The target is a peptidase M28 domain-containing protein from Colwelliaceae.

Target sequence: MKYFHRSVLPCLLSSSLLLVTSCSLSSEQAKTDNNETAAYTYLKELVSPTEGIGAREAGTIKEQQTARYIKTKFEKFGYRVTEQNFSYNSRKMVGESKNIIAEFGDVTKPTIILGAHYDSTAMKTGSMGATDNGAGVAAMLAIAQALTTKMPNNYSIRFIAFGAEEIGLQGSNYYVNDLLTHNKLDNIAAMINFDTIAGGDKVYVHSAHTQAYDDCKSETYNSDTFMRNALLKASIKVLGEQNKYVIHPDYEGYPEGVTGSWSDHASFACAGIPIAYVESTNFSINGQNGFDGYSQSTAKKLWTCYDKKNSTACDNKAEKNWGNIWHTQFDRLDKLDEIFPGRVKQQLNNNVEVLIELLADPDKYLPAK

Starting minibinder: MAKKKTTNLEVSSEAVRGFSRGEAMELLSEVLGDDNPALIARFVFQFFRARDNVKDGIVRSRFVQPV

Computed backbone of the complex, before any changes:
């Protein structure tokens, strides 16, 4: 009689109910943890002085080791990798570095670039370049890994790890000059720069300045805001209105939401390519005591004394730390995990998810052609 | 009480063209006579603001520090 099989199955499903409860929780955690774990795993491998590479200063063996690490990861994900070697003669040093360029599938479509520099600086302060810019590279690798099954139909996606950024934007300058020299600019639709995308209190997205940078070598300049706006829209979709990317307010010399020429997006803007730049900081902190300052966080451990009422130091003469992470002794995972339990991991995951949403279907967020 | 140290910078924009944040940090450390990276980082964007908005080819900035 089939009644026992069906009656017994519902009773056994009562035992399966306990398993279903466990599986349900495990399934959602596994998905979220997988994305965070991938990016955070790559970050540890890049920046841990004991379990990974650590500081990656231009001209050192560890910069070269990092380039090999990045190349190997992209190849493992199924990307075709080009190593673009170059020499530099900066004010500080003469040497060699390389860009790591990863491409997938059909590269004849209009190209969107995601770039991040992989060198670090300020090792003598104790910095391991965890946020500047291990975080940018780690997120880029996790995005690239996820995107191989989600490539858009109407765009090529190119990932570039830039070498020797901290000594004068050497990698990105070389890359853009190579495009100019070989007349390859016209298929580049936009560039997204990741630099210092975790650690600060907020994650901002910027566009190029409204006026050409003084250091441009090109007769063309692009100040279009559409890539910034696309990233903002994608962040609303993925993170919700409360946790979206932030557009900074107008301040002296910088209209609302624009950025300066201090990172790898600068050469692209100078060459006529629309850009966006993602960084983690806090523009609500200011130098109301007569200092035009930049600070990344209000976290007490990053201040000798933070005056919450006035959004600045309690005593400017006594303040040693000013809420800064990049290029300091605080730019290490052990320090950041102590100061901000869970922040870096969450901000990495957020940036990864926003970029996957955007890059999987850019026409959803970009203006109509 | 309201003591201040004012340091003026005046350099050609060509001399600082293409500076990264790292190069700006080194210049400002020398100019301010201070090697505290957290303090110097505060003034880096004031420097970039002056450089990026220069009109006459001369970057001018005034850094004010309490003493």
């Amino acid at each position: 009689m089939k009644y026992f099989h069906r009656s017994v199955l519902p009773c056994l499903l009562s035992s399966s109910l306990l398993l279903v409860t466990s599986c349900s929780l495990s399934s959602e955690q596994a998905k979220t943890d997988n994305n965070e774990t991938a990016a955070y795993t790559y970050l540890k491998e890049l920046v841990s002085p004991t379990e990974g590479i650590g500081a990656r200063e231009a001209g050192t063996i560890k910069e070269q080791q990092t380039a090999r690490y990045i190349k190997t990861k992209f190849e493992k994900f199924g990307y075709r990798v080009t190593e673009q070697n170059f020499s530099y003669n900066s004010r500080k040093m003469v040497g060699e570095s390389k860009n790591i360029i990863a491409e997938f599938g059909d590269v004849t479509k209009p190209t969107i670039i995601l770039g991040a520099h992989y060198d670090s600086t300020a090792m003598k302060t104790g910095s391991m370049g965890a946020t500047d810019n291990g975080a940018g590279v780690a997120a880029m690798l996790a995005i690239a890994q996820a995107l191989t099954t989600k490539m858009p139909n109407n765009y090529s996606i190119r990932f570039i790890a830039f070498g020797a950024e901290e000594i004068g934007l050497q990698g990105s300058n070389y890359y853009v000059n190579d495009l100019l020299t070989h007349n390859k600019l016209d298929n580049i639709a936009a560039m997204i720069n990741f630099d210092t995308i975790a650690g600060g209190d907020k994650v901002y997205v910027h566009s190029a300045h409204t006026q050409a940078y003084d250091d441009c070598k090109s007769e063309t300049y692009n100040s279009d805001t559409f890539m910034r706006n696309a990233l903002l829209k994608a962040s609303i979709k993925v993170l919700g209105e409360q946790n979206k990317y932030v557009i900074h307010p107008d301040y002296e010399g910088y209209p609302e939401g624009v950025t300066g020429s201090w990172s790898d997006h600068a050469s692209f803007a100078c060459a006529g390519i629309p850009i966006a730049y993602v960084e983690s900081t806090n523009f609500s902190i200011n130098g109301q005591n007569g200092f035009d300052g930049y600070s990344q966080s209000t976290a007490k451990k990053l201040w000798t004394c933070y005056d919450k009422k006035n959004s600045t130091a309690c005593d400017n003469k006594a303040e040693k730390n000013w809420g800064n992470i990049w290029h300091t002794q605080f730019d290490r995972l052990d320090k950041l995990d102590e100061i901000f339990p869970g922040r870096v991991k969450q901000q990495l995951n957020n940036n990864v998810e926003v970029l996957i949403e955007l890059l999987a279907d850019p026409d959803k967020y970009l203006p109509a052609k | 009480m309201a003591k201040k140290k004012t340091t003026n910078l005046e350099v050609s924009s060509e001399a600082v063209r293409g500076f990264s944040r790292g190069e700006a940090m080194e210049l400002l450390s020398e100019v301010l006579g201070d090697d505290n990276p957290a303090l110097i980082a505060r003034f880096v964007f004031q420097f970039f603001r002056a450089r990026d908005n220069v009109k006459d080819g001369i970057v001018r900035s005034r850094f004010v520090q309490p003493v």

Every structure here is predicted, and every binding outcome is inferred from those predictions rather than measured.

What happens on changing binder arginine 49 to glutamate and asparagine 53 to glutamine, both in the second helix? The starting binder cannot be placed reliably on the target, so its contacts are unknown. By the model, the variant is less likely to bind. It too lacks a dependable placement, and the start remains the parent sequence.

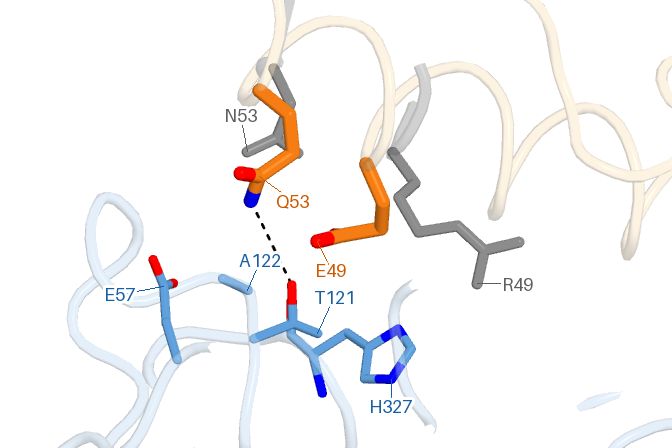
Arginine 49 to glutamate and asparagine 53 to glutamine are overlaid, old side chains gray and new orange, with target Glu57, Thr121, Ala122 and His327 blue. These views use one predicted model apiece and draw its polar contacts as dashes; the text counts only contacts that most of the models share.

What about loop serine 13 to proline, with second-helix phenylalanine 48 to tyrosine? The model rates binding less likely, with no contacts to explain why.

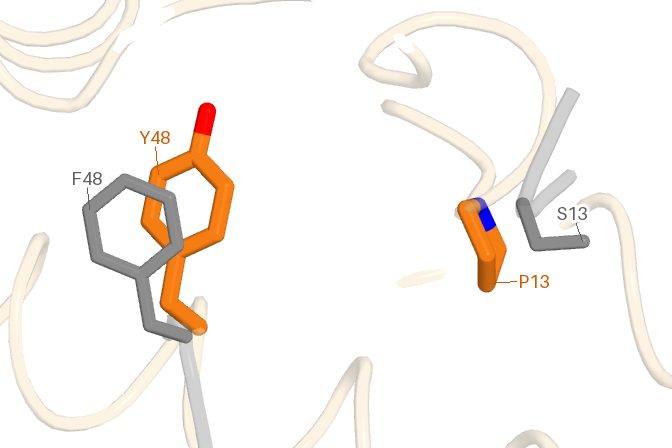
Serine 13 to proline and phenylalanine 48 to tyrosine, overlaid, with no target residue near enough to draw.

How do first-helix arginine 21 to lysine and loop valine 54 to leucine fare? Though conservative, they make predicted binding less likely, and the binder's position stays uncertain.

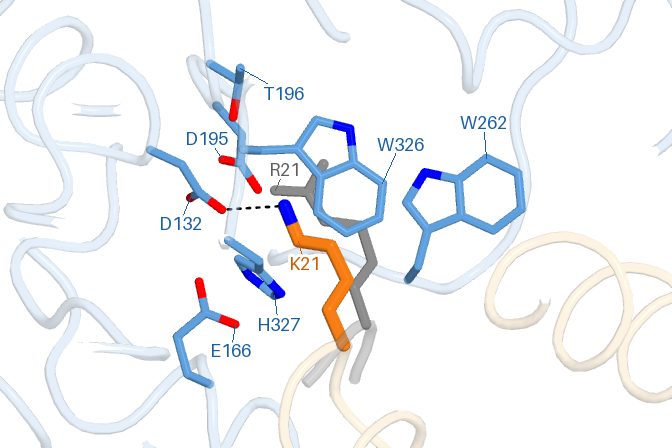
Arginine 21 to lysine, with target Asp132, Asp195 and Trp262.

What comes of loop phenylalanine 19 to tyrosine and first-helix glutamate 23 to tyrosine? This variant is computed as less likely to bind, again without a trustworthy interface.

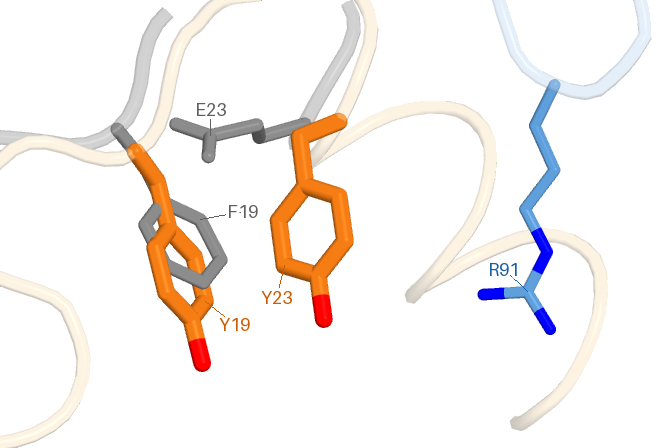
Phenylalanine 19 to tyrosine and glutamate 23 to tyrosine, overlaid near target Arg91.

And phenylalanine 19 to histidine, with second-helix phenylalanine 45 to tyrosine? Modelled binding becomes less likely. Both rings gain polarity, but their surroundings are unresolved.

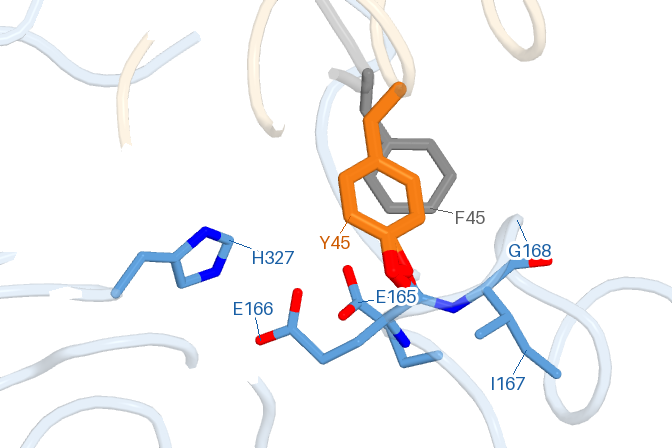
Phenylalanine 45 to tyrosine, overlaid near target Glu166, Ile167 and His327.

What follows from two loop substitutions, serine 20 to tyrosine and valine 67 to lysine? They leave the design less likely to bind in the model, for no evident structural reason.

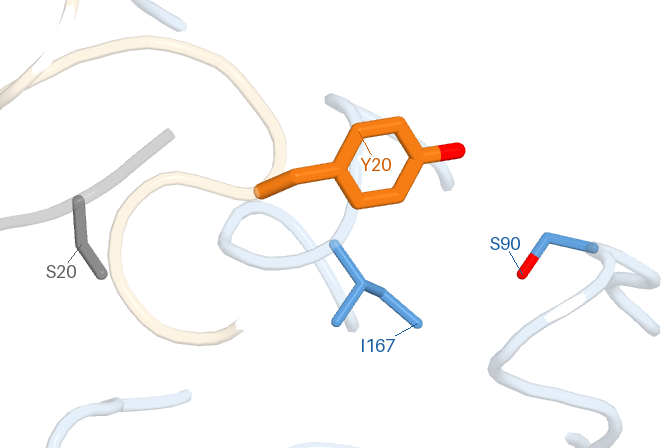
Serine 20 to tyrosine, overlaid near target Ser90 and Ile167.

Do loop arginine 17 to lysine and glutamate 23 to aspartate matter? Both preserve charge, yet binding is predicted to be less likely, and no clear interface emerges.

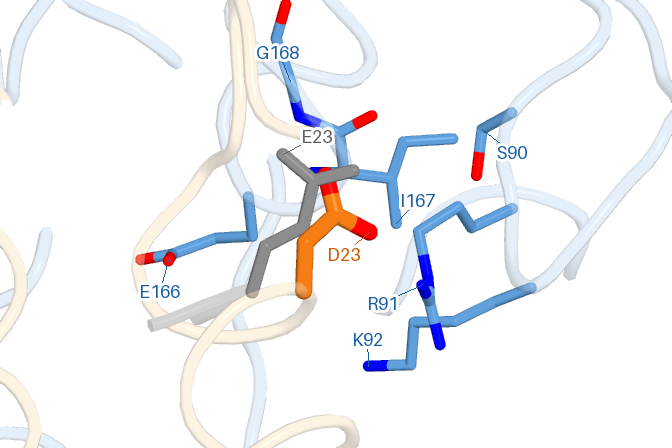
Glutamate 23 to aspartate, with target Arg91, Lys92 and Ile167.

How does the second helix take arginine 42 to glutamate and valine 44 to phenylalanine? The model finds this binder less likely to bind and cannot settle where it sits.

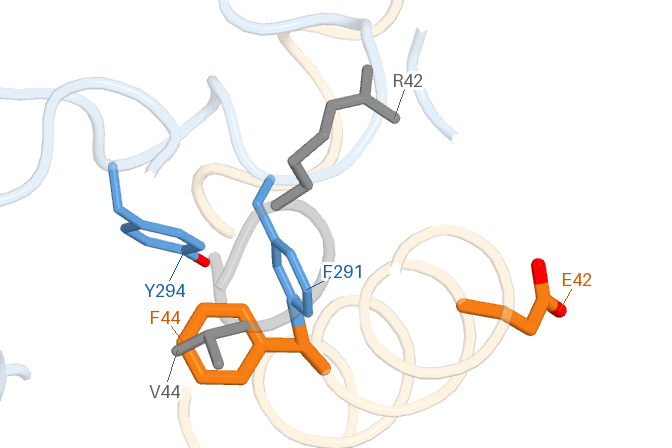
Arginine 42 to glutamate and valine 44 to phenylalanine, overlaid near target Phe291 and Tyr294.

What of loop glycine 18 to lysine and second-strand valine 64 to tyrosine? Binding is again less likely by prediction, with no reliable contacts to interpret. The parent sequence is still the start.

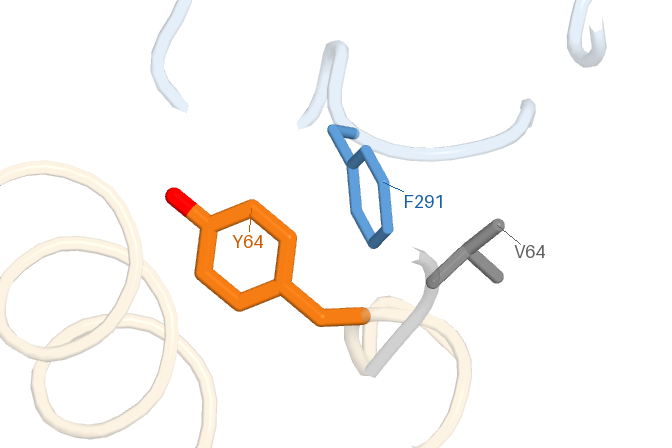
Valine 64 to tyrosine, overlaid near target Phe291.

What does a trial of phenylalanine 19 to methionine and first-helix leucine 27 to phenylalanine show? Neither old residue has known contacts. The variant is far more likely to bind, by the model, and becomes the parent sequence. The binder now has a well-defined position, with its Met19 against target Arg91, while its Phe27 makes no consistent target contact. Flexible methionine may fit along arginine's hydrocarbon stem, and phenylalanine may support the binder's fold, but their contributions cannot be separated.

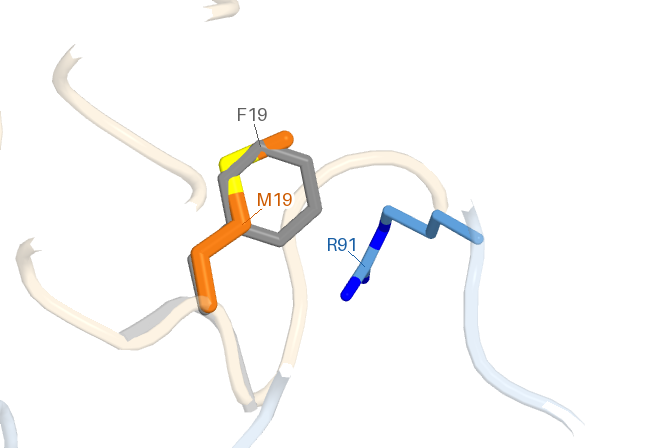
Phenylalanine 19 to methionine, with target Arg91.

What happens with first-helix methionine 25 to tyrosine and arginine 49 to proline? In the parent sequence, Met25 rests against target Trp326 and His327, and Arg49 against target Gly253 and Tyr254. Predicted binding becomes far less likely, so neither substitution is kept. The binder loses its defined placement. Proline lacks the backbone hydrogen that helices rely on and may distort the second helix, although the tyrosine could also be responsible.

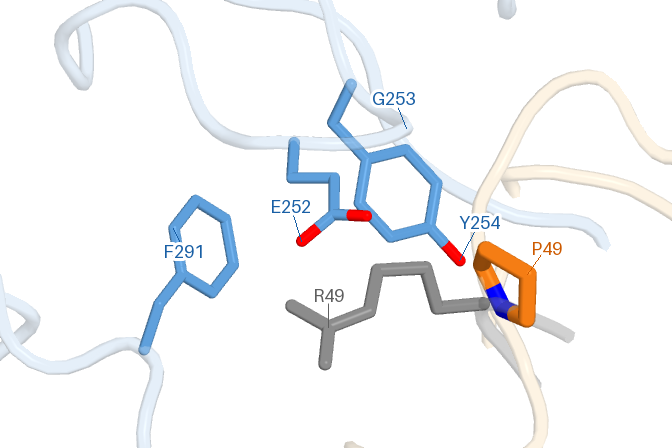
Arginine 49 to proline, overlaid near target Gly253, Tyr254 and Phe291.

How about methionine 25 to phenylalanine, with second-helix alanine 38 to glycine? Binder Met25 touches target Trp326 and His327, while Ala38 touches target Asn321 and hydrogen-bonds through its backbone to target Asn324. The model judges this pair far more likely to bind, and both substitutions join the parent sequence.

Of those target partners, Phe25 retains only His327 and Gly38 only Asn324. Elsewhere, binder Glu23 gains contact with target Gly168, binder Ser20 loses its hydrogen bond to that glycine's backbone, and binder Phe45 leaves target Tyr254 and Phe283. An aromatic ring may suit the histidine, or glycine may let the helix sit closer, but the contacts alone do not explain so large a gain.

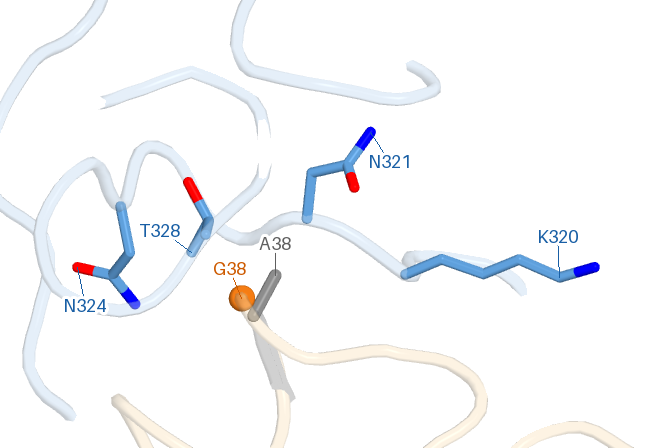
Alanine 38 to glycine, with target Asn321 and Asn324.

What results from first-strand lysine 4 to threonine and arginine 49 to histidine? Binder Lys4 lies near target Lys317, another positive charge, while Arg49 touches target Tyr254 and Phe291 and hydrogen-bonds to the latter's backbone. Binding is more likely in the model, and both substitutions carry forward.

Thr4 now sits against target Lys317, and His49 keeps only the packing with target Phe291. Binder Pro66 gains contact with target Lys320, while binder Arg51 loses a hydrogen bond to target Ser261. Relief of charge repulsion is a plausible reason, though this trial does not isolate it.

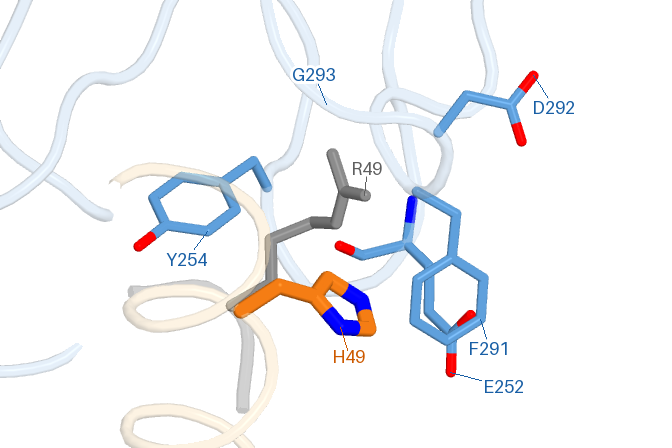
Arginine 49 to histidine, with target Tyr254 and Phe291.

Where do phenylalanine 25 to valine and phenylalanine 45 to valine lead? Binder Phe25 meets target His327, and Phe45 lies among target Trp262, Tyr294 and Trp326. The resulting design is far less likely to bind, by the model, and the parent sequence stands. No dependable placement survives. Valine is probably too short to replace these rings and is less suited to helices, though either substitution could dominate.

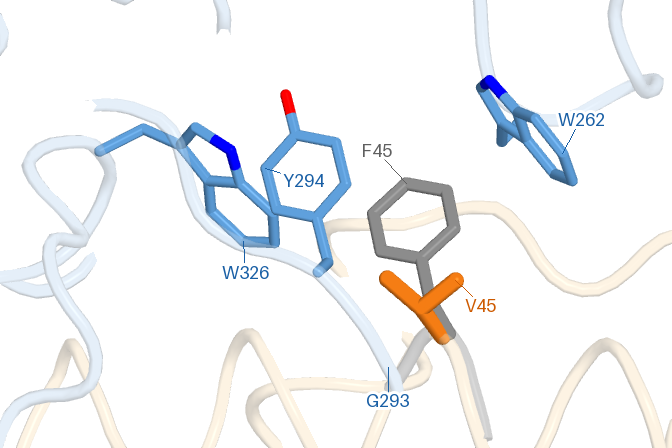
Phenylalanine 45 to valine, overlaid near target Trp262, Tyr294 and Trp326.

What is the effect of loop alanine 2 to proline and arginine 21 to glutamine? Binder Ala2 touches target Ala318. Binder Arg21 forms salt bridges with target Asp132 and Asp195, hydrogen-bonds to Thr196, bonds backbone to backbone with Trp262 and leans on Trp326. The model makes binding far less likely, and both substitutions are dropped.

Pro2 still touches target Ala318. Gln21 lies against target Trp262 and Trp326 but loses the salt bridges and hydrogen bonds, while binder Ser20 regains its bond to target Gly168. Removing a positive charge beside two aspartates seems the likeliest cause, although proline may contribute.

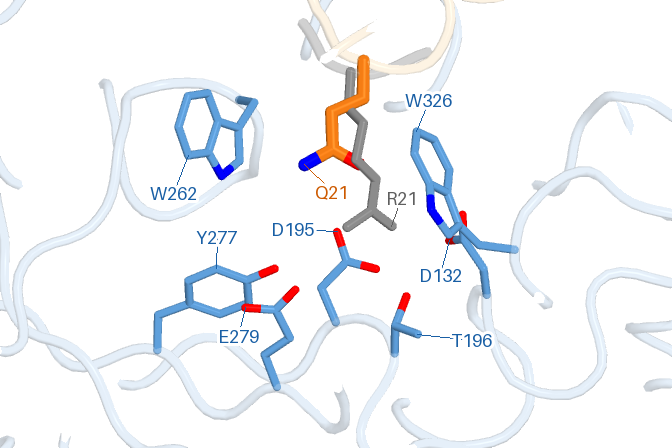
Arginine 21 to glutamine, with target Asp132, Asp195, Thr196, Trp262 and Trp326.

The best design overall carries Thr4, Met19, Phe25, Phe27, Gly38 and His49: MAKTKTTNLEVSSEAVRGMSRGEAFEFLSEVLGDDNPGLIARFVFQFFHARDNVKDGIVRSRFVQPV

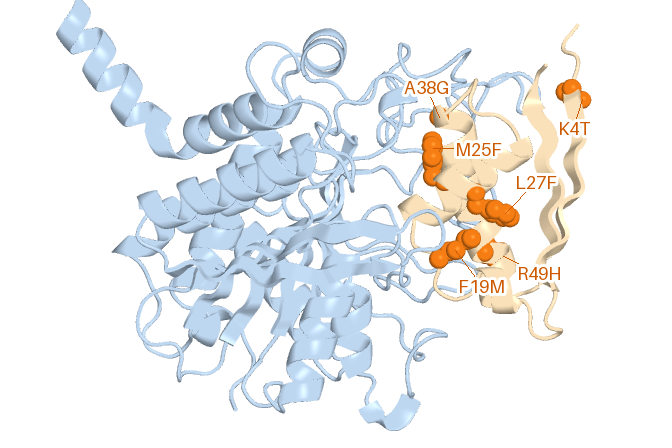
The final complex, with the target pale blue, the binder pale orange and side chains differing from the start as orange spheres.

Against this target, the predictions favor arginine at binder position 21, reaching target Asp132 and Asp195, and phenylalanines at 25 and 45, meeting target His327 and the aromatic patch of Trp262, Tyr294 and Trp326. Around these, the binder's acidic Glu23, Glu26 and Asp34 pair with target Arg91, Lys92 and Lys124, respectively.

On the evidence of paired substitutions, they also favor flexible methionine at 19 with phenylalanine at 27, compact glycine at 38, and neutral threonine at 4 with histidine at 49. They argue against positive charge beside target Lys317, proline at binder position 49, shrinking both interface phenylalanines to valine, and giving up the arginine at 21.